Residue replacements in a minibinder against a bacterial NADPH-dependent FMN reductase

Target, a bacterial NADPH-dependent FMN reductase: MKITIITGSAHKNGTTAYLTEQFIKGAEEAGHKIFRFDAAFKDVHPCIACEKCHGDAKVCVFKDDMTELNPHLLESDAIVLISPIYYYDINAQLKTVIDRFYANDALLHGGKKAVLMLTMADDTIESAEGALASFKGMTNFLEWDVAGTVVGVNCWTLDMLKKTDYPEKAYQLGKSL

Starting minibinder: VSEAERKRRRRQRNALRELRRWVRLAREVRRGGARSRDDREALAYYLLMVAVVARLAAKSGVPPEVIEAAL

Modelled complex:
């Protein structure tokens, strides 16, 4: 299947990036095609609620890196969202991209699997509850089928993450899609 | 009619409506001459989106002859 991965982390070699790479490894071993979009390194303007994309014969007013993402977002069979927890939620870079889905809302309902992977320093899963609730609300609205989640708690550093089973869980989740 | 069938039919209608919209956008830029770099880039993107949405319509179950008529 075609899989689009959207990551929020600004750290190319951090905990989020490592989980991403383990997921990709598993997914490619299963024969899936990957498109990866690292939102923190892209030019994506926040949605300004202008509604011009839903007006007659109009598209989004911003000519930015959403033009690269949108074809993949529409054609993919699975959407994978990967973020550190910043301030009890997915980070702003990922959320900015998610808000821009609105321009293609009519085409995004149904027909997709969804995955969420989170990393955080806090050792209690309750600190991820906001992000998990937002993901549930979004996937219910879009009629996407949740294929799985990985919540990496108590992962201050890459070395700490590597000592857990979270990388193996990310790998198996990618392979099992 | 099941809920799954209602959702599938809605996706078909939406895909066909959006295909017609992207075709119209591409035709409007082409009719205007597409002489600037910005116009050529817009046209290229709109034609890519026509292809993407046509494939999505087919995957959603829109008959091929209906898709061809919209192009």
């Amino acid at each position: 299947m075609k899989i689009t991965i959207i990551t929020g982390s600004a750290h190319k070699n951090g905990t989020t990036a490592y989980l991403t790479e383990q997921f990709i490894k598993g997914a490619e071993e299963a024969g899936h095609k990957i498109f990866r979009f690292d939102a923190a390194f892209k030019d994506v303007h926040p949605c300004i609620a202008c509604e011009k994309c839903h007006g007659d014969a109009k598209v989004c007013v911003f000519k930015d890196d959403m033009t690269e993402l949108n074809p993949h977002l529409l054609e993919s069979d699975a959407i994978v969202l990967i973020s550190p927890i910043y301030y009890y939620d997915i980070n702003a870079q990922l959320k900015t991209v998610i808000d821009r889905f609105y321009a293609n809302d009519a085409l995004l309902h149904g027909g997709k699997k969804a995955v969420l992977m989170l990393t955080m320093a806090d050792d209690t899963i309750e600190s991820a509850e906001g992000a998990l609730a937002s993901f549930k609300g979004m996937t219910n609205f879009l009629e996407w089928d949740v294929a799985g989640t990985v919540v990496g708690v108590n992962c201050w550093t890459l070395d700490m993450l590597k000592k857990t089973d979270y990388p193996e869980k990310a790998y198996q989740l990618g392979k099992s899609l | 009619v099941s809920e799954a069938e209602r959702k599938r039919r809605r996706r078909q209608r939406n895909a066909l409506r959006e295909l017609r919209r992207w075709v119209r956008l591409a035709r409007e830029v082409r009719r205007g001459g597409a002489r600037s770099r910005d116009d050529r880039e817009a046209l290229a993107y709109y034609l890519l989106m026509v292809a993407v949405v046509a494939r999505l319509a087919a995957k959603s179950g829109v008959p091929p002859e209906v898709i061809e008529a919209a192009l």

All structures and effects on binding were computed rather than measured, each outcome reflecting how a predicted interface was judged.

1. The first candidate carried K7S+R55K+K59F. In the starting binder, K7 on helix 1 lay against target E143, while R55 and K59 on helix 2 formed salt bridges with target E75 and D77. The replacements were predicted to destabilize the complex greatly, and the starting design remained the parent. No reliable binding pose emerged. Disrupted pairing with the target's acidic residues was a plausible cause, though no single replacement could be blamed.

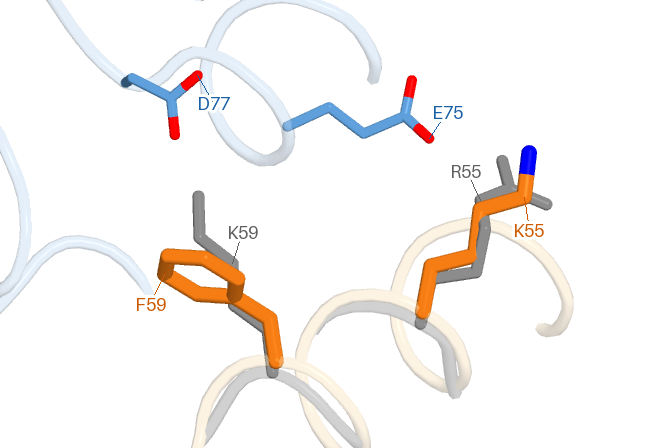
Binder R55K+K59F beside target E75 and D77, with old side chains in gray, new ones in orange and target residues in blue. Each close-up shows one of several predicted models, with close polar atoms joined by dashes; the text goes by what most predictions agree on, which may be fewer bonds.

2. In W22Y+L48R+S60R, binder W22 had rested on target V59, L48 had rested on target P71, and S60 had lacked a steady partner. The combination was computed to be favorable and became the parent. Y22 hydrogen-bonded to target N104, R48 kept target P71 and added a hydrogen bond to H72, and R60 bonded to the target backbone at L107 and H109. Binder Y45 also gained a hydrogen bond to target N70. Arginine's long reach and hydrogen-bond donors probably helped, although the contributions were not separated.

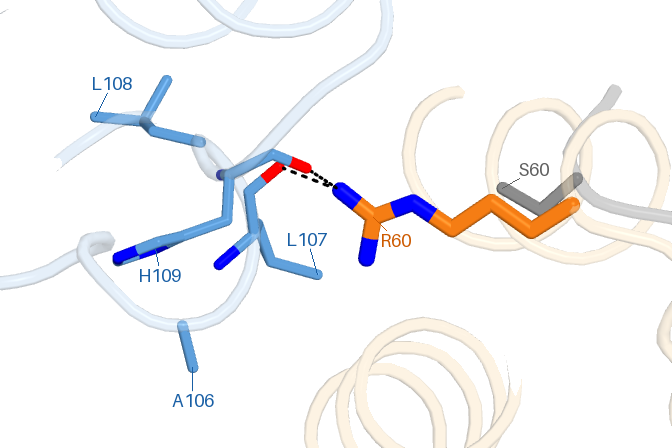
Binder S60R with target A106, L107, L108 and H109.

3. R11S+Y22L+L25F altered helix 1, where R11 had touched target H109 and paired with E143, Y22 had bonded to target N104, and L25 had touched target V59. This candidate was expected to be a weaker binder and was dropped. F25 reached target A57 as well as V59, but S11 and L22 made no lasting contact, and binder K7 lost target E143. The shorter side chains apparently gave up more than the phenylalanine supplied.

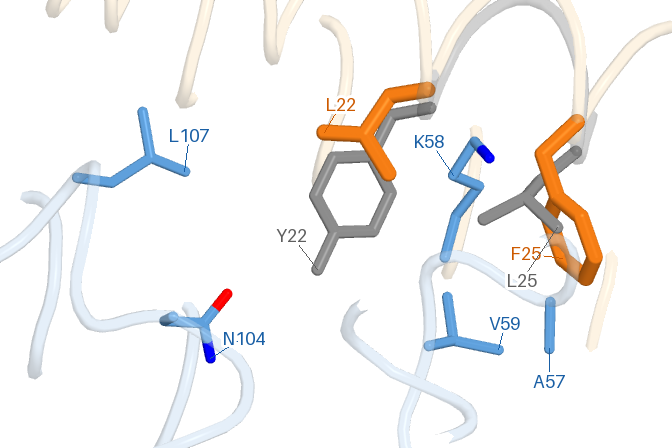
Binder Y22L+L25F with target A57, K58, V59, N104 and L107.

4. Next came E18Y+D38Y+M49Y. Binder E18 had contacted target L107, D38 had grazed target K63, and M49 had lain across target N70, P71 and L74. The set was predicted to weaken binding, so the parent stayed. Y18 spread over target K58, A106 and L107, Y38 found no partner, and Y49 hydrogen-bonded to target N70 but left P71. The bulky rings may have disturbed neighboring interactions, since binder K7, R21 and Y22 each lost a polar contact.

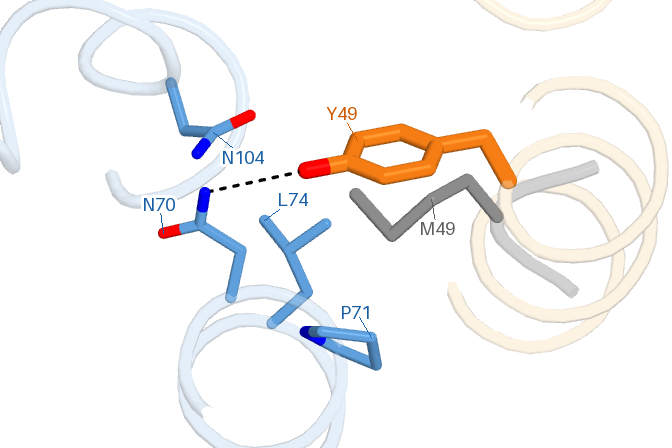
Binder M49Y with target N70, P71, L74 and N104.

5. Before N14R+R48N+A51V, binder N14 had touched target A106, R48 had engaged target P71 and H72, and A51 had made no regular contact. The result was computed to be unfavorable and was not kept. R14 merely retained target A106, V51 stayed off the target, and N48 lost target H72 and only brushed P71. Asparagine was probably too short to cover the proline ring as arginine had.

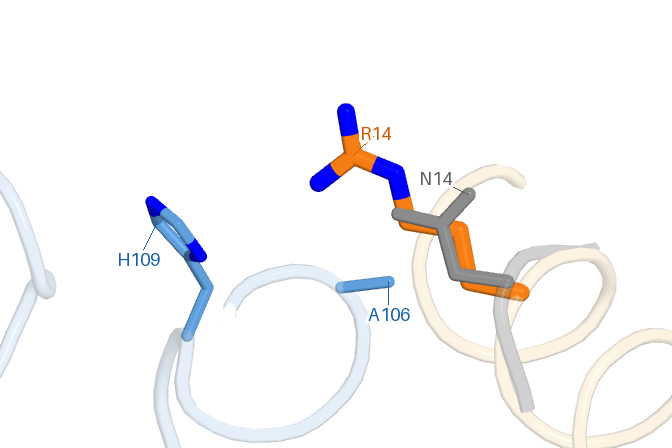
Binder N14R near target A106 and H109.

6. E18V+V29L+A42L replaced binder E18, which had leaned on target L107, and two residues without steady target contacts. Predicted to strengthen binding, this candidate became the parent. V18 kept target L107, L42 met target K63, and L29 remained out of contact. Binder Y22 traded its hydrogen bond to target N104 for contact with V59, and R48 lost its bond to target H72. Added nonpolar contact may have outweighed those losses, as leucine can lie along the hydrocarbon stem of a lysine.

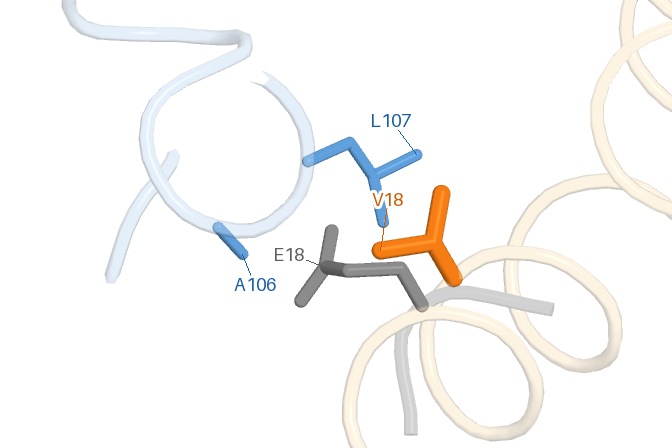
Binder E18V beside target A106 and L107.

7. In R21E+V53A+R60L, binder R21 had bonded to the backbone of target K58 and touched V59, V53 had touched target L107, and R60 had bonded to that leucine's backbone. The replacements were predicted to destabilize the complex and were discarded. E21 touched only target A57, while A53 and L60 lost hold of the target. A likely factor was that neither glutamate nor leucine side chains can donate hydrogen bonds to backbone carbonyls as arginine does.

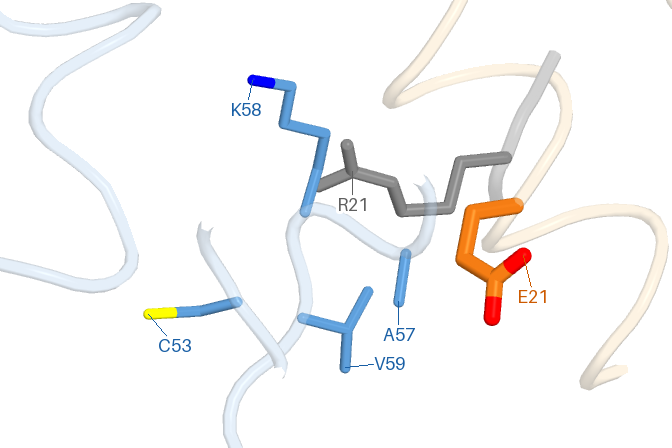
Binder R21E with target C53, A57, K58 and V59.

8. V52T changed a single binder residue, which had sat against target P71 and E75. Predicted binding was essentially unchanged, and the parent was retained. T52 kept both contacts and also reached target L74. Threonine has nearly the same branched shape as valine, which suggested that this site could accept a hydroxyl group when size was preserved.

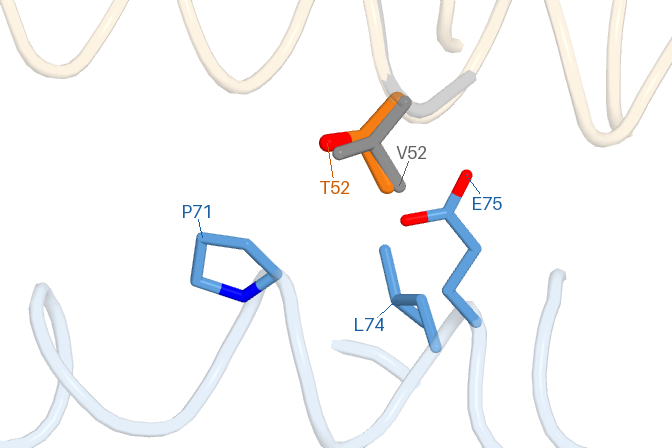
Binder V52T with target P71, L74 and E75.

9. L42F+V52N+R55A lay along helix 2, where L42 had touched target K63, V52 had touched target P71 and E75, and R55 had formed a salt bridge with that glutamate. The candidate was expected to be a much weaker binder and was set aside. F42 contacted target K63 and T67, and N52 kept valine's partners, but A55 no longer reached the target. The missing salt bridge was the clearest suspect, although polar asparagine against a proline may also have cost something.

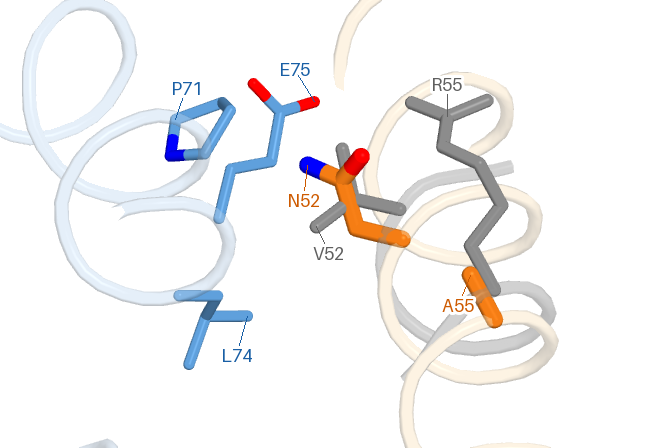
Binder V52N+R55A with target P71, L74 and E75.

10. Y22A replaced the binder tyrosine that had rested on target V59. This replacement alone was computed to be strongly unfavorable, so tyrosine stayed. A22 made no steady contact, and other binder residues let go too: L25 of target V59, L42 of target K63, and R21 of its hydrogen bond to the target K58 backbone. The large ring seemed to help seat its neighbors against this target loop.

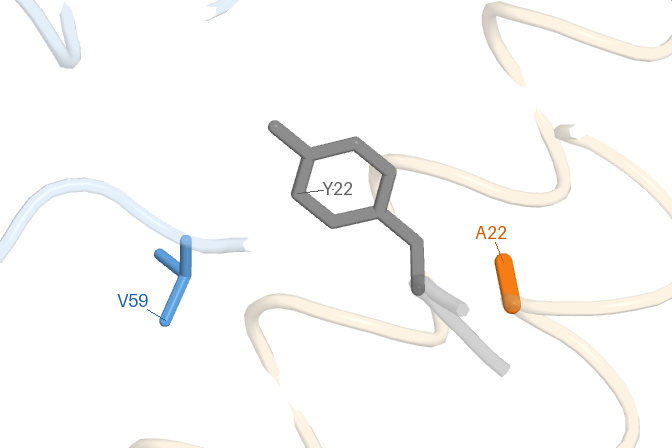
Binder Y22A beside target V59.

11. A57L enlarged a residue on binder helix 2 that had no consistent contact with the target. It was predicted to stabilize the complex and gave the next parent. L57 did not engage the target either. Elsewhere, binder R48 regained its hydrogen bond to target H72 and R17 approached the like-charged target K58, while binder K7, N14 and V18 lost contacts. These shifts did not clearly explain the gain; an effect on the binder's own helix packing was possible.

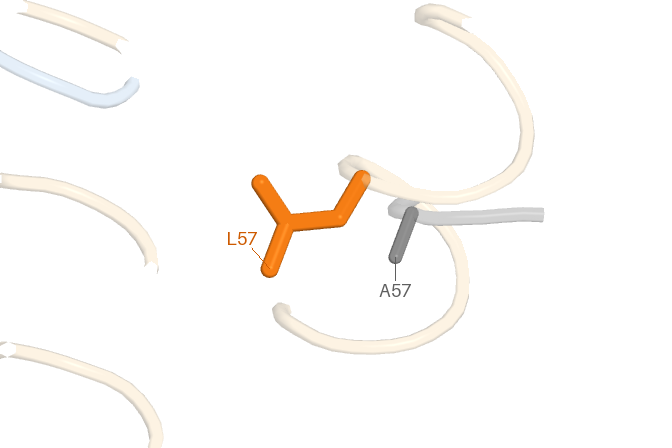
Binder A57L, with no target residue close enough to be drawn.

12. In A15V+V18E+R48E, binder A15 had grazed target A106 and L107, V18 had grazed target K58 and L107, and R48 had engaged target P71 and H72. The set was predicted to weaken binding sharply and was rejected. The pose shifted, with V15 against target L107 and E18 in a salt bridge with target K58, while E48 lost target H72 and scarcely met P71. The new salt bridge evidently did not compensate, and placing E48 near acidic target E75 may have added repulsion.

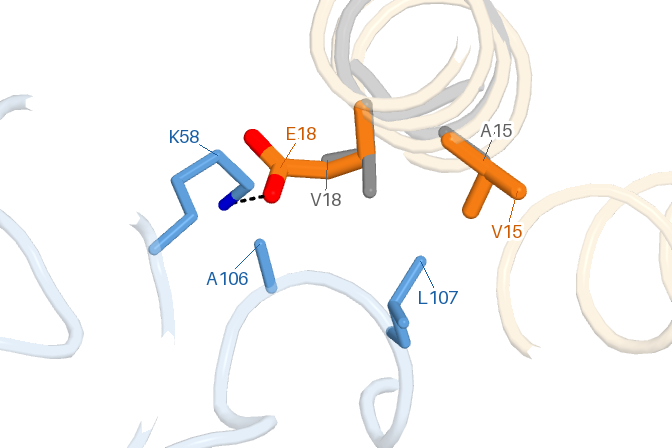
Binder A15V+V18E with target K58, A106 and L107, the old binder overlaid on the new pose.

13. R11K+V18I+Y46M followed. Binder R11 had touched target H109, V18 had skimmed target K58 and L107, and Y46 had lain against target K63. This combination was computed to be highly unfavorable, leaving the parent in place. K11 kept target H109 and I18 settled on target L107, but M46 made no steady contact. Losing the ring against the lysine may have mattered, though the contacts hardly accounted for so large an effect.

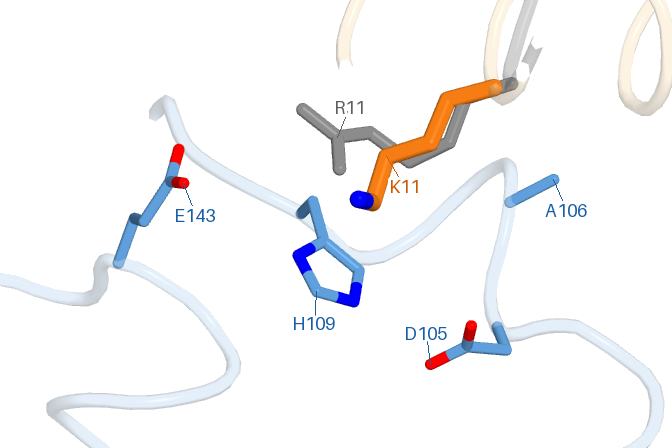
Binder R11K with target D105, A106, H109 and E143.

14. Before Y45S+V52L+R60V, binder Y45 had covered target T67 and P71 and hydrogen-bonded to N70. V52 had touched target P71, L74 and E75, and R60 had bonded to the target backbone at A106, L107 and H109. A far weaker binder was expected, and the parent stood. The pose was too uncertain for contacts to be assigned. Removing both the tyrosine ring and the arginine probably undermined helix 2's hold, and L52 may have been too large.

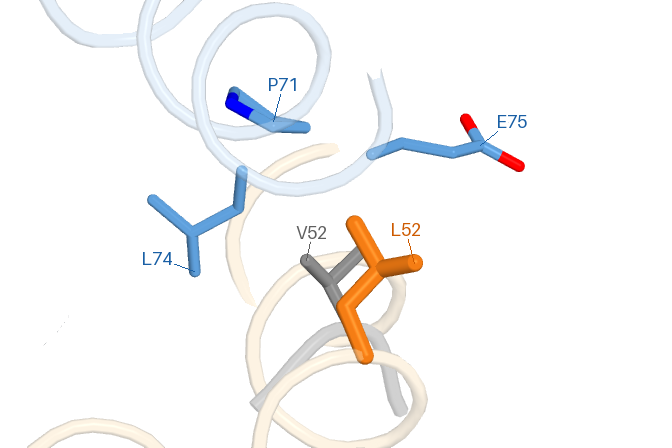
Binder V52L with target P71, L74 and E75.

15. In Y22F+Y45F+R55K, binder Y22 had touched target V59, Y45 had engaged target T67, N70 and P71, and R55 had paired with target E75. The replacements were predicted to destabilize the complex severely and were not adopted. Both phenylalanines preserved the ring contacts, but F45 could not hydrogen-bond to target N70. K55 left target E75 and lay near the like-charged target K2, while binder R48 took up the glutamate. The tyrosine hydroxyl at 45 and arginine's reach at 55 were both plausible causes, but neither was tested alone.

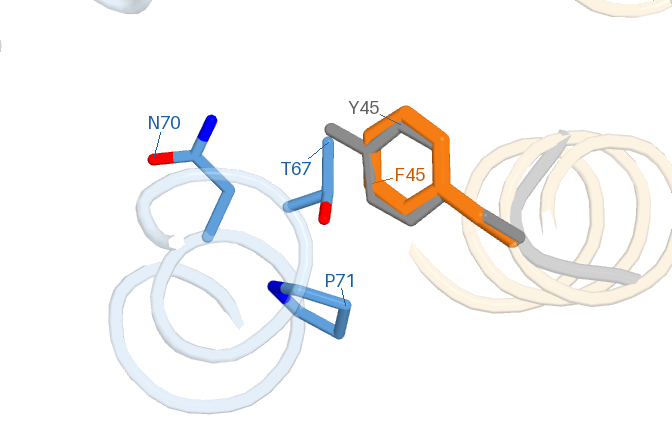
Binder Y45F with target T67, N70 and P71.

The best design overall was candidate 11, carrying E18V+W22Y+V29L+A42L+L48R+A57L+S60R. Its interface was modelled with confidence, and it was expected to be a much stronger binder than the starting design.

Final minibinder: VSEAERKRRRRQRNALRVLRRYVRLARELRRGGARSRDDRELLAYYLRMVAVVARLLAKRGVPPEVIEAAL

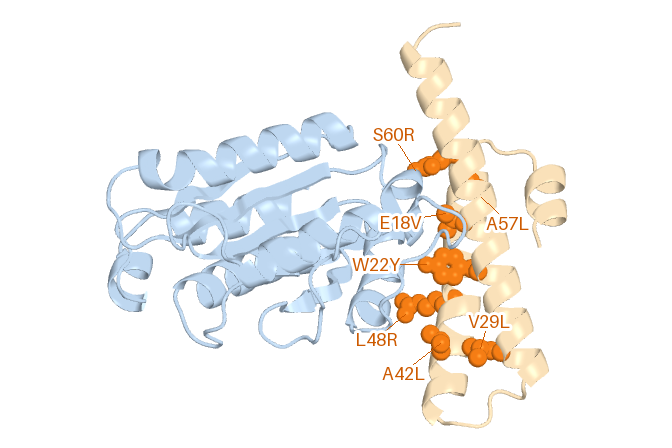
The whole final complex, with the target in pale blue, the binder in pale orange and side chains that differ from the start as orange spheres.

The predictions favored a binder whose helix 2 combined a largely nonpolar center with long basic side chains. Binder Y45, R48, M49 and V52 surrounded target P71, with Y45 hydrogen-bonding to target N70 and position 52 accepting either valine or threonine. Binder L42 and Y46 lay against target K63, and V53 and L56 against target L107. Binder R55 and K59 paired with target E75 and D77, while R60 bonded to the backbone around target L107. Off the interface, leucine was preferred to alanine at binder position 57.

On helix 1, the predictions favored tyrosine at 22 against target V59, supported by binder R21 and L25 along the same target loop. Truncating that tyrosine was the one isolated replacement to avoid. Evidence from combined replacements also argued against shortening or reversing the charge of the binder's interface arginines, replacing its tyrosines at 45 and 46, and assuming that lysine could stand in for arginine.